# Design review: a nanobody against a bacterial histidine phosphatase family protein

Target, a bacterial histidine phosphatase family protein: MRIVLIRHGETEWNRIRRFQGRSDIPLNERGKEQVRALAEVLKNEHVAALYTSPLTRAVETALIIGTYHPAAPLLLEEGFVEMDLGEFDGMDAAHWAEHHAEFMKQWIKSPGVLQMPGGESLAQVQARAVASLKRIIQAHGAGESLLVCSHNFVILTLLCHAFHRPLDEFRTLKQDTAAFSTLTVSADGTLAVETLNERSHLRA

Starting nanobody, numbered sequentially along the chain: EVQLVESGGGLVQPGRSLTLSCAASGFTVSDAVMGWYRQAPGKQRELVAAIVSESTLYADSVKGRFTISRDNAKNSIYLQMNSLRPEDTALYYCAAYEPGPNGQYWGQGTQVTVSS

Co-folded model of the target and the binder:
């Protein structure tokens, strides 16, 4: 079994470097173009299902990719929704760095259990994302591929899980918008990372 | 229970217009993920248009000719089809997406036939 982890295409908030958690921002035009290019690379995958975060940017990504997979259901999965950034959602990154320097220091040093004010920690994101992934794996056969459309923190916490890497090291991993990483699932349920941050389709 | 009922299909001449309706019950269409699919004889079902919150998506073959819309007061979505071509002949389905394991819901379909 293969699991393709897809970060949604670019949104306007990505372009202008605004923090984007539960705020429901759609793909911008460049993001749609990125996802069309991604869909071409994935068109020959034997896809059993497309799972997606219910946020608009992820659903739009999954719908565009699903053009090449008409027999595969598109399924909304709450466990893959982006990290709840709480009070920081919608904040400009430069403004955040200026006005929340002490929080930023802790975020850099020990991000794994640090709680966003009014939001989640990476540990909470990882717990729900891993639970959803395990349930999904049980629902499918060994020779199939699954597509999972989700977000930056969800994907990075899943990759930390697959690498057995502590969440405090999540910044050693990268997943660009409209890029994908691939996991394989062994017969005993062991996850392995096959490819990481594949983005060769994104060059203009 | 979720029910989707399409209407408005029929036989039309090329270049004419048609409006499809999808009345929903068992959920509220505001903020819902909904779409129109079509299936021509001997072909796979394809996405025509989707409405995702306040955003819309279109298949390349219908861009500029078709418009998806939502009417929250009537708990319905619509597909306005302009400049119809024989290639648009298909059974048109309304779809809705629910979180969790239940997946997609489909209507029964409404036939659109574009012929001289």
């Amino acid at each position: 079994m293969r699991i393709v982890l897809i970060r949604h295409g670019e949104t306007e908030w990505n372009r202008i470097r605004r923090f984007q958690g539960r705020s429901d921002i759609p793909l911008n035009e460049r993001g749609k173009e990125q996802v069309r290019a991604l869909a071409e690379v994935l068109k020959n995958e034997h896809v059993a299902a497309l799972y997606t975060s219910p946020l608009t940017r992820a659903v739009e990504t999954a719908l565009i990719i699903g053009t090449y997979h008409p027999a595969a259901p598109l399924l909304l999965e709450e466990g893959f929704v982006e990290m709840d950034l709480g009070e920081f959602d919608g904040m400009d990154a430069a403004h955040w760095a200026e006005h929340h320097a002490e929080f930023m220091k802790q975020w850099i040093k020990s991000p794994g259990v640090l709680q966003m004010p009014g939001g989640e920690s990476l540990a909470q994101v990882q717990a729900r994302a891993v639970a959803s992934l395990k349930r999904i794996i049980q629902a499918h056969g060994a020779g199939e591929s699954l597509l999972v459309c989700s977000h930056n923190f969800v994907i990075l916490t899943l990759l930390c899980h697959a690498f057995h890497r502590p969440l405090d090291e999540f910044r050693t991993l990268k997943q660009d918008t409209a890029a994908f990483s691939t996991l394989t699932v062994s017969a005993d349920g062991t996850l392995a990372v096959e490819t990481l941050n594949e983005r060769s389709h994104l060059r203009a | 229970e979720v029910q989707l009922v399409e209407s408005g299909g029929g036989l039309v001449q090329p270049g004419r217009s048609l409006t499809l309706s999808c009345a929903a019950s068992g959920f509220t269409v505001s903020d819902a993920v909904m779409g129109w699919y079509r299936q021509a004889p001997g072909k796979q079902r394809e996405l025509v248009a989707a409405i995702v919150s306040e955003s819309t998506l279109y298949a390349d073959s219908v861009k500029g000719r078709f418009t998806i819309s939502r009417d929250n007061a009537k708990n319905s979505i619509y597909l306005q089809m302009n400049s119809l071509r024989p290639e648009d002949t298909a059974l048109y389905y309304c779809a809705a997406y629910e979180p969790g394991p239940n997946g997609q819901y489909w209507g029964q379909g409404t036939q659109v036939t574009v012929s001289s």

All structures and binding outcomes here are computed predictions, and none comes from an assay.

## CDR3 and the target strand at L74–L76

The first variant makes Y97→F in the binder's CDR3, where the tyrosine rests against target L74 and L76. My read of the prediction is a probable loss in affinity, so the starting design remains the running best. F97 keeps L74 but loses L76, while binder D60 gains a salt bridge to target R36. The missing hydroxyl may have helped position the ring.

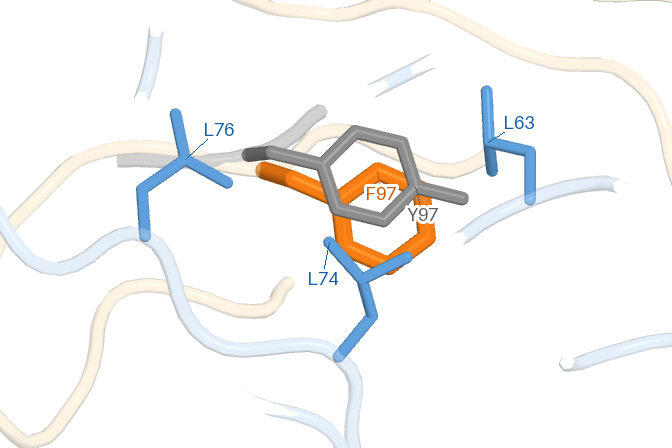
Y97→F beside target L63, L74 and L76, with the old side chain gray, the new one orange and target residues blue. These views use one predicted model apiece and draw its polar contacts as dashes; some don't hold up in repeat predictions, and the text doesn't count them.

G103→P replaces a CDR3 glycine that has no lasting contact with the target. The predicted outcome for engagement is a loss, and glycine stays. The proline reaches target L75 and two framework salt bridges form, but binder Y97 loses target L76 and binder P99 loses target E78. Proline's rigid backbone may pull the loop out of position.

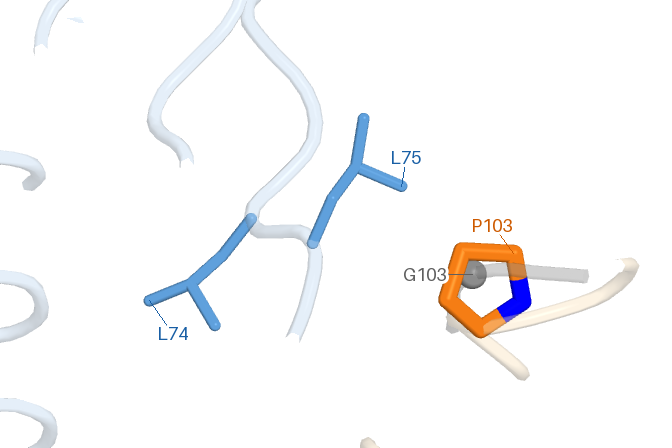
G103→P beside target L74 and L75.

S53→H + Y97→V + G103→Y changes a CDR2 serine that grazes target D24 and T56, the tyrosine on target L74 and L76, and the free glycine. With these mutations, predicted binding appears unaffected, and none is kept. H53 hydrogen-bonds to D24 and T56, V97 holds both leucines, and Y103 finds no steady partner. Binder P99 leaves target L76 and E78, which may offset the new bonds.

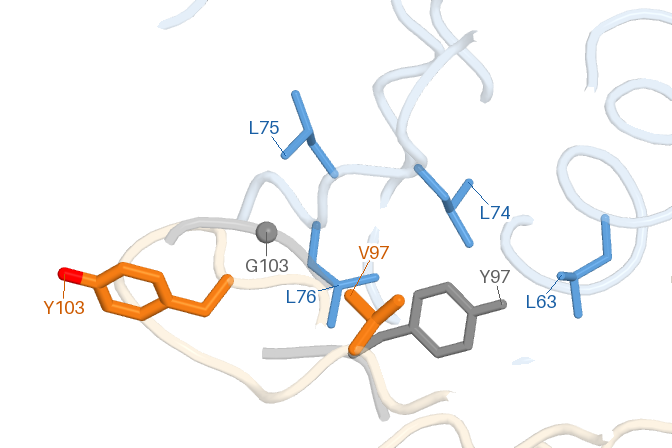
Y97→V and G103→Y beside target L63, L74, L75 and L76.

## The target's helical face and neighboring strand

L57→F enlarges a CDR2 leucine lying against target K32, E60, L63 and I64. For binding, the prediction is strongly unfavorable, and leucine stays. The variant cannot be placed reliably on the target, so its contacts are unknown. A rigid ring may be too bulky for this spot against the helices.

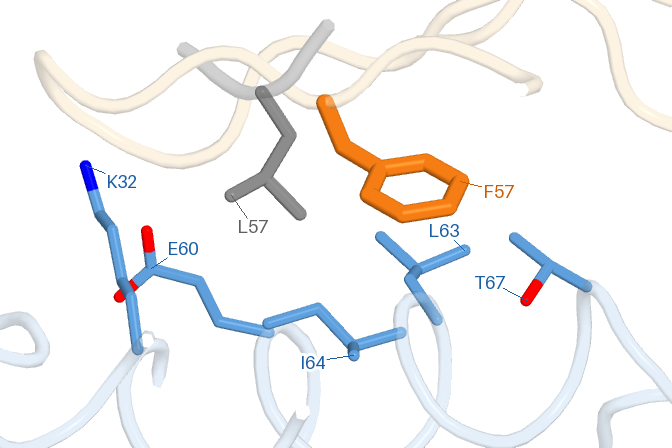
L57→F beside target K32, E60, L63, I64 and T67.

Y97→H + P99→V + Q104→E alters three CDR3 contacts: tyrosine on target L74 and L76, proline on target L76 and E78, and glutamine hydrogen-bonded to the L74 backbone. I read the prediction as a probable large loss in affinity, and the set is dropped. No dependable pose emerges. A polar histidine among leucines or an added negative charge could be responsible, but their effects cannot be separated.

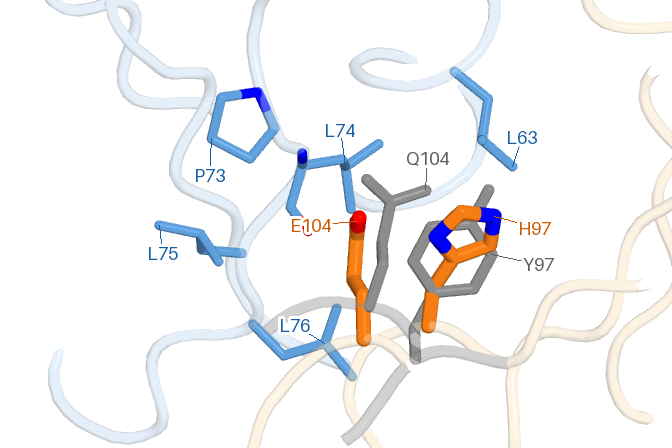
Q104→E and Y97→H, laid onto the earlier design's pose, beside target L63, P73, L74, L75 and L76.

S53→E puts an acid where the binder's serine lightly touches target D24 and T56. The computed outcome for engagement is a large loss, and the mutation is discarded. The complex has no trustworthy arrangement, but repulsion from D24 is a plausible cause.

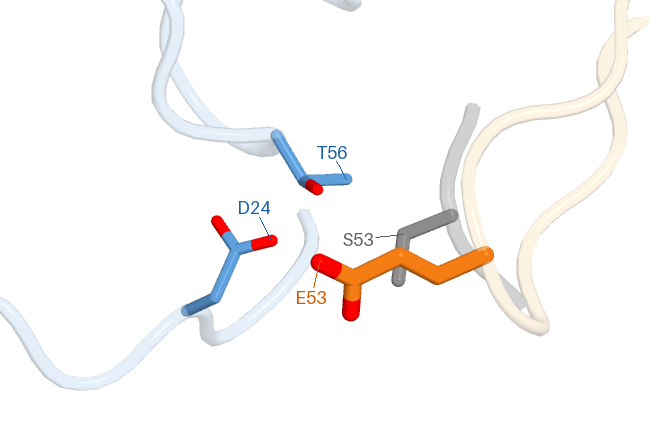
S53→E, laid onto the earlier design's pose, beside target D24 and T56.

T56→H changes the binder's own T56, a CDR2 residue that skims target K32 and E60. With histidine present, modelled binding appears unaffected, so threonine stays. H56 only brushes K32, suggesting a position too peripheral to matter much.

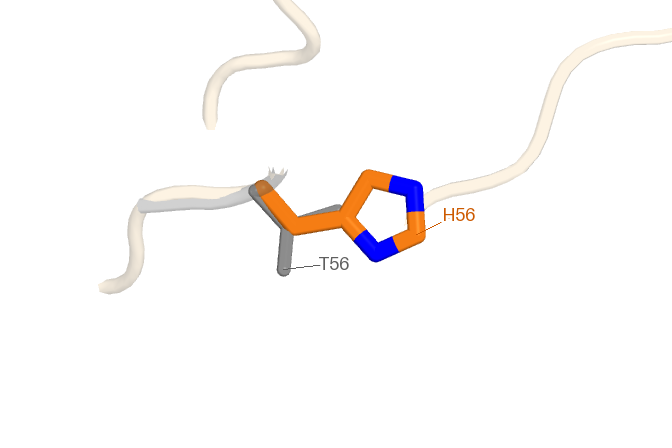
T56→H, with no target residue close enough to be drawn.

L57→W returns to the binder leucine that meets target K32, E60, L63 and I64. The predicted effect on binding is strongly unfavorable, leaving the starting design as the running best. Again there is no reliable pose. Two aromatic replacements now fare alike, which points to limited room here.

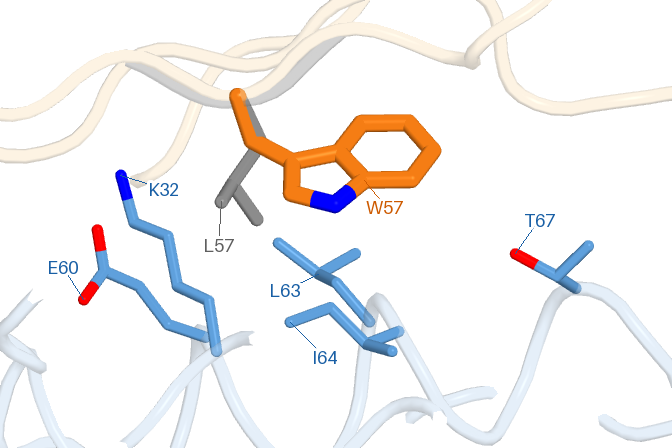
L57→W, laid onto the earlier design's pose, beside target K32, E60, L63, I64 and T67.

## Target D24 and the middle of CDR3

S53→R + P99→V + N102→Q replaces the serine near target D24 and T56, the proline on target L76 and E78, and a CDR3 asparagine with no stable contact. My read is a probable gain in predicted affinity, and this variant becomes the running best.

R53 forms a salt bridge with target D24 and hydrogen bonds to target T56 and the target P54 backbone, while V99 and Q102 make no steady contact. Binder Y97 trades target L76 for L63, binder Q44 leaves target P70, and two framework salt bridges appear. Charge pairing at D24 would fit the earlier glutamate result, although no variant isolates the arginine.

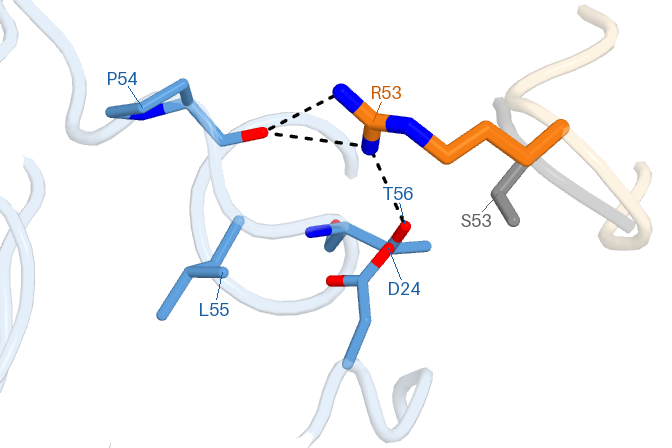
S53→R beside target D24, P54, L55 and T56.

E98→L removes a CDR3 glutamate that lies against target L75 and L76 and hydrogen-bonds to the L76 backbone. The predicted outcome for engagement is an improvement, and the mutation is carried forward. L98 only grazes L76, but binder V99 now meets target L76 and E78, and binder Q44 regains target P70. Binder R53 loses its two hydrogen bonds, and binder D60 its salt bridge. Shedding a charge near target E77 and E78 may let the loop settle more comfortably.

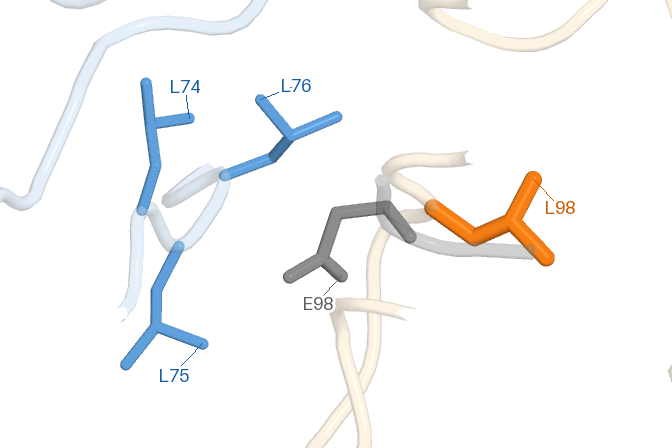
E98→L beside target L74, L75 and L76.

G100→Y adds a large ring at a CDR3 glycine with no persistent target contact. In its presence, predicted binding appears enhanced, giving a new running best. Y100 has no steady partner either, but binder Q102 now rests on target L75 and hydrogen-bonds to target E77 and the L76 backbone. The benefit is probably indirect, through the shape of the loop.

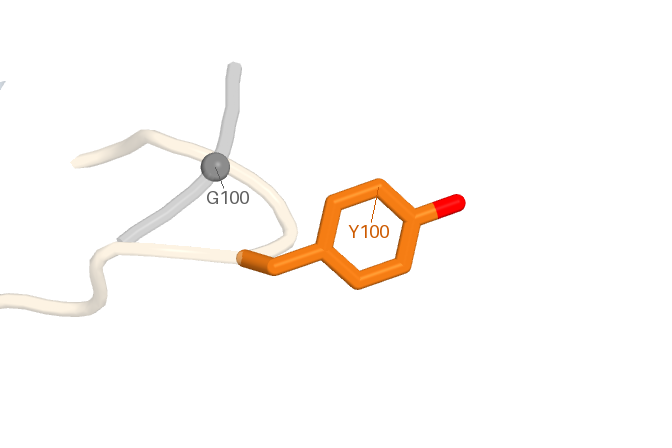
G100→Y, with no target residue near enough to be shown.

Q102→N shortens the glutamine that now engages target L75, L76 and E77. The prediction for binding is essentially no effect, and glutamine stays. N102 keeps only the bond to the L76 backbone, so the other two contacts may add little.

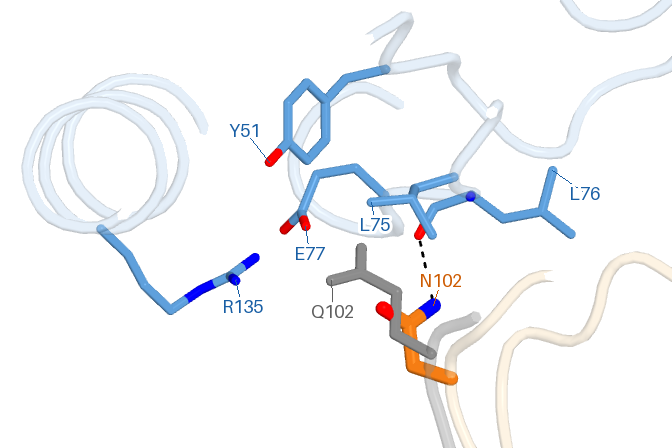
Q102→N beside target Y51, L75, L76, E77 and R135.

## Around target E60, L74 and D24

S55→G removes a CDR2 hydroxyl that hydrogen-bonds to target E60. I read this as probably no real difference in predicted affinity, and serine is retained. G55 has no lasting contact, but binder E54 now lies against target D24 and T56 and makes a backbone hydrogen bond to the latter, which may compensate.

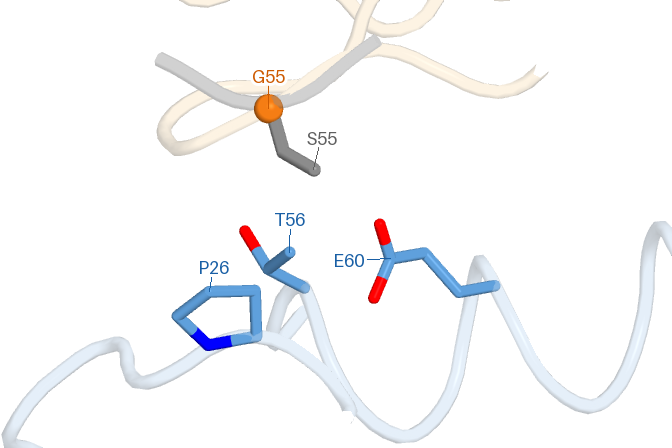
S55→G beside target P26, T56 and E60.

Q104→V replaces the CDR3 glutamine bonded to the target L74 backbone. The computed outcome for engagement is no real change, and the running best stands. V104 lies against target P73 and L74, apparently exchanging a hydrogen bond for nonpolar contact of similar worth.

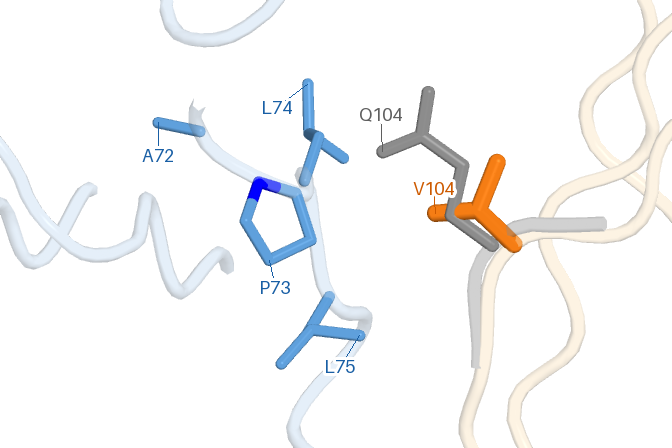
Q104→V beside target A72, P73, L74 and L75.

Q104→D puts a short acid in place of that same glutamine at target L74. With aspartate present, modelled binding appears unaffected, and glutamine again stays. D104 preserves the backbone bond and touches target P73. The position seems to accept quite different chemistries.

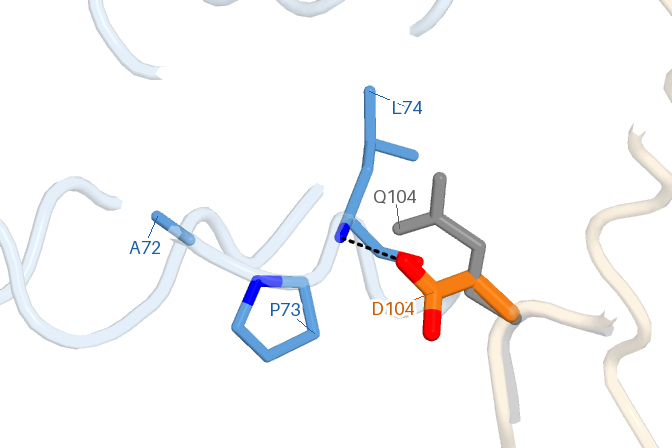
Q104→D beside target A72, P73 and L74.

L57→I reshapes the CDR2 leucine, which in the running best contacts target K32 and L63. The predicted effect on binding is neutral, so leucine is kept. I57 holds L63 and trades K32 for target E60. Set against the aromatics, tried in the starting design, this suggests that a medium aliphatic side chain suits the site.

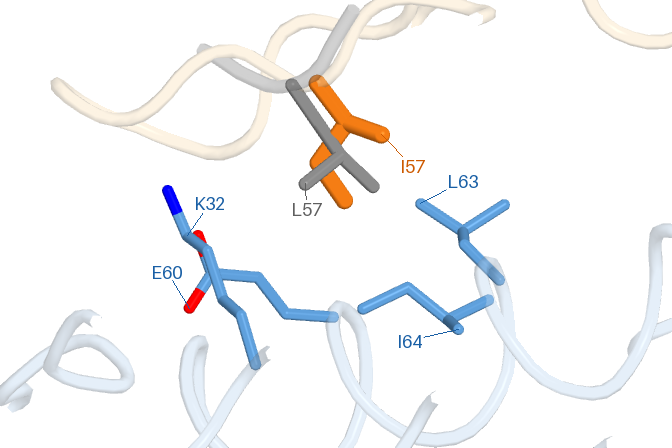
L57→I beside target K32, E60, L63 and I64.

R53→S + L98→I + G103→L replaces the arginine paired with target D24 and two CDR3 residues that skim target L76 and L75, respectively. My read of the prediction is a probable loss in affinity, and the set is dropped. S53 makes a hydrogen bond to D24, while I98 and L103 remain marginal. Binder V33 and Q102 gain contact with target L76. Losing the salt bridge is a likely cost, though either CDR3 mutation could contribute.

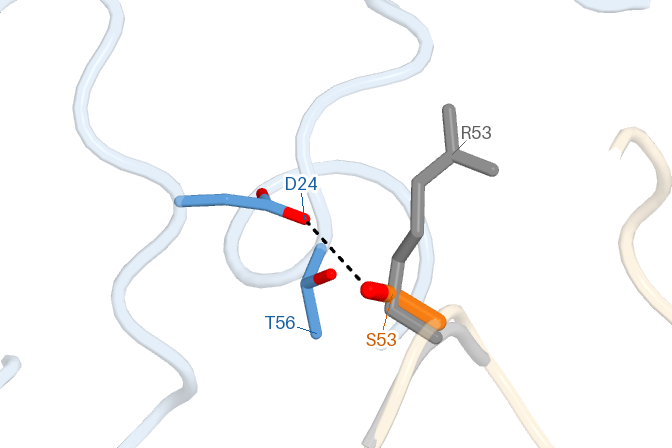
R53→S beside target D24 and T56.

S55→T adds a methyl group to the binder serine bonded to target E60. The expected outcome for engagement is no real change, and serine stays. T55 keeps the bond and reaches target P26, an extra contact that seems to be worth little.

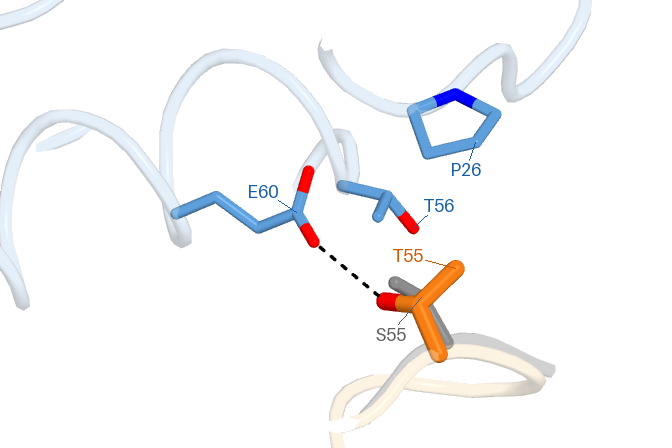
S55→T beside target P26, T56 and E60.

## The whole interface

The best design overall carries S53→R + E98→L + P99→V + G100→Y + N102→Q. It is predicted to bind far better than the starting design, and its interface is modelled with confidence.

Its sequence is: EVQLVESGGGLVQPGRSLTLSCAASGFTVSDAVMGWYRQAPGKQRELVAAIVRESTLYADSVKGRFTISRDNAKNSIYLQMNSLRPEDTALYYCAAYLVYPQGQYWGQGTQVTVSS

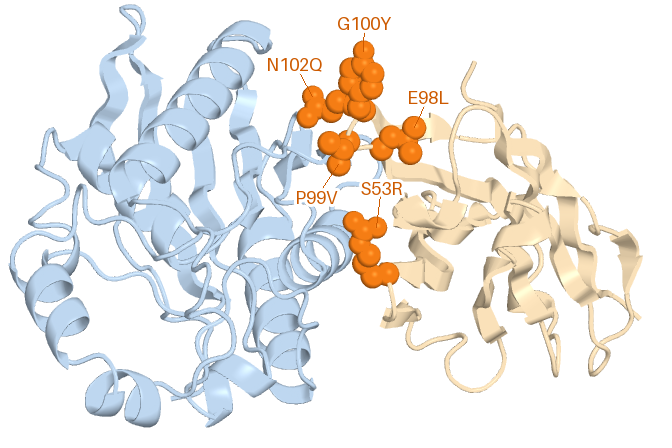
The whole final complex, with the target pale blue, the binder pale orange and side chains that differ from the start as orange spheres.

The predictions favor a binder that covers the target's helical face with modest nonpolar side chains. Binder V33, L47 and V52 together cover target T56, V59 and L63, though none was varied. Binder position 57 does well with leucine or isoleucine. Arginine appears preferred at 53, opposite target D24, although it was only added or removed alongside other mutations. Position 55 accepts serine, threonine or glycine.

Along the target strand, the predictions favor tyrosine over phenylalanine at binder 97, leucine over glutamate at 98, and tyrosine over glycine at 100. The latter two seem to act by helping binder V99 and Q102 meet target L75 through E78. Either amide side chain serves at 102, and 104 is permissive.

The changes to avoid, on these predictions, are aromatics at binder 57, glutamate at 53, proline at 103, and the combination Y97→H + P99→V + Q104→E. Added contacts alone are a poor guide: the salt bridge from binder D60 to target R36 appears in variants predicted to be better, worse and unchanged.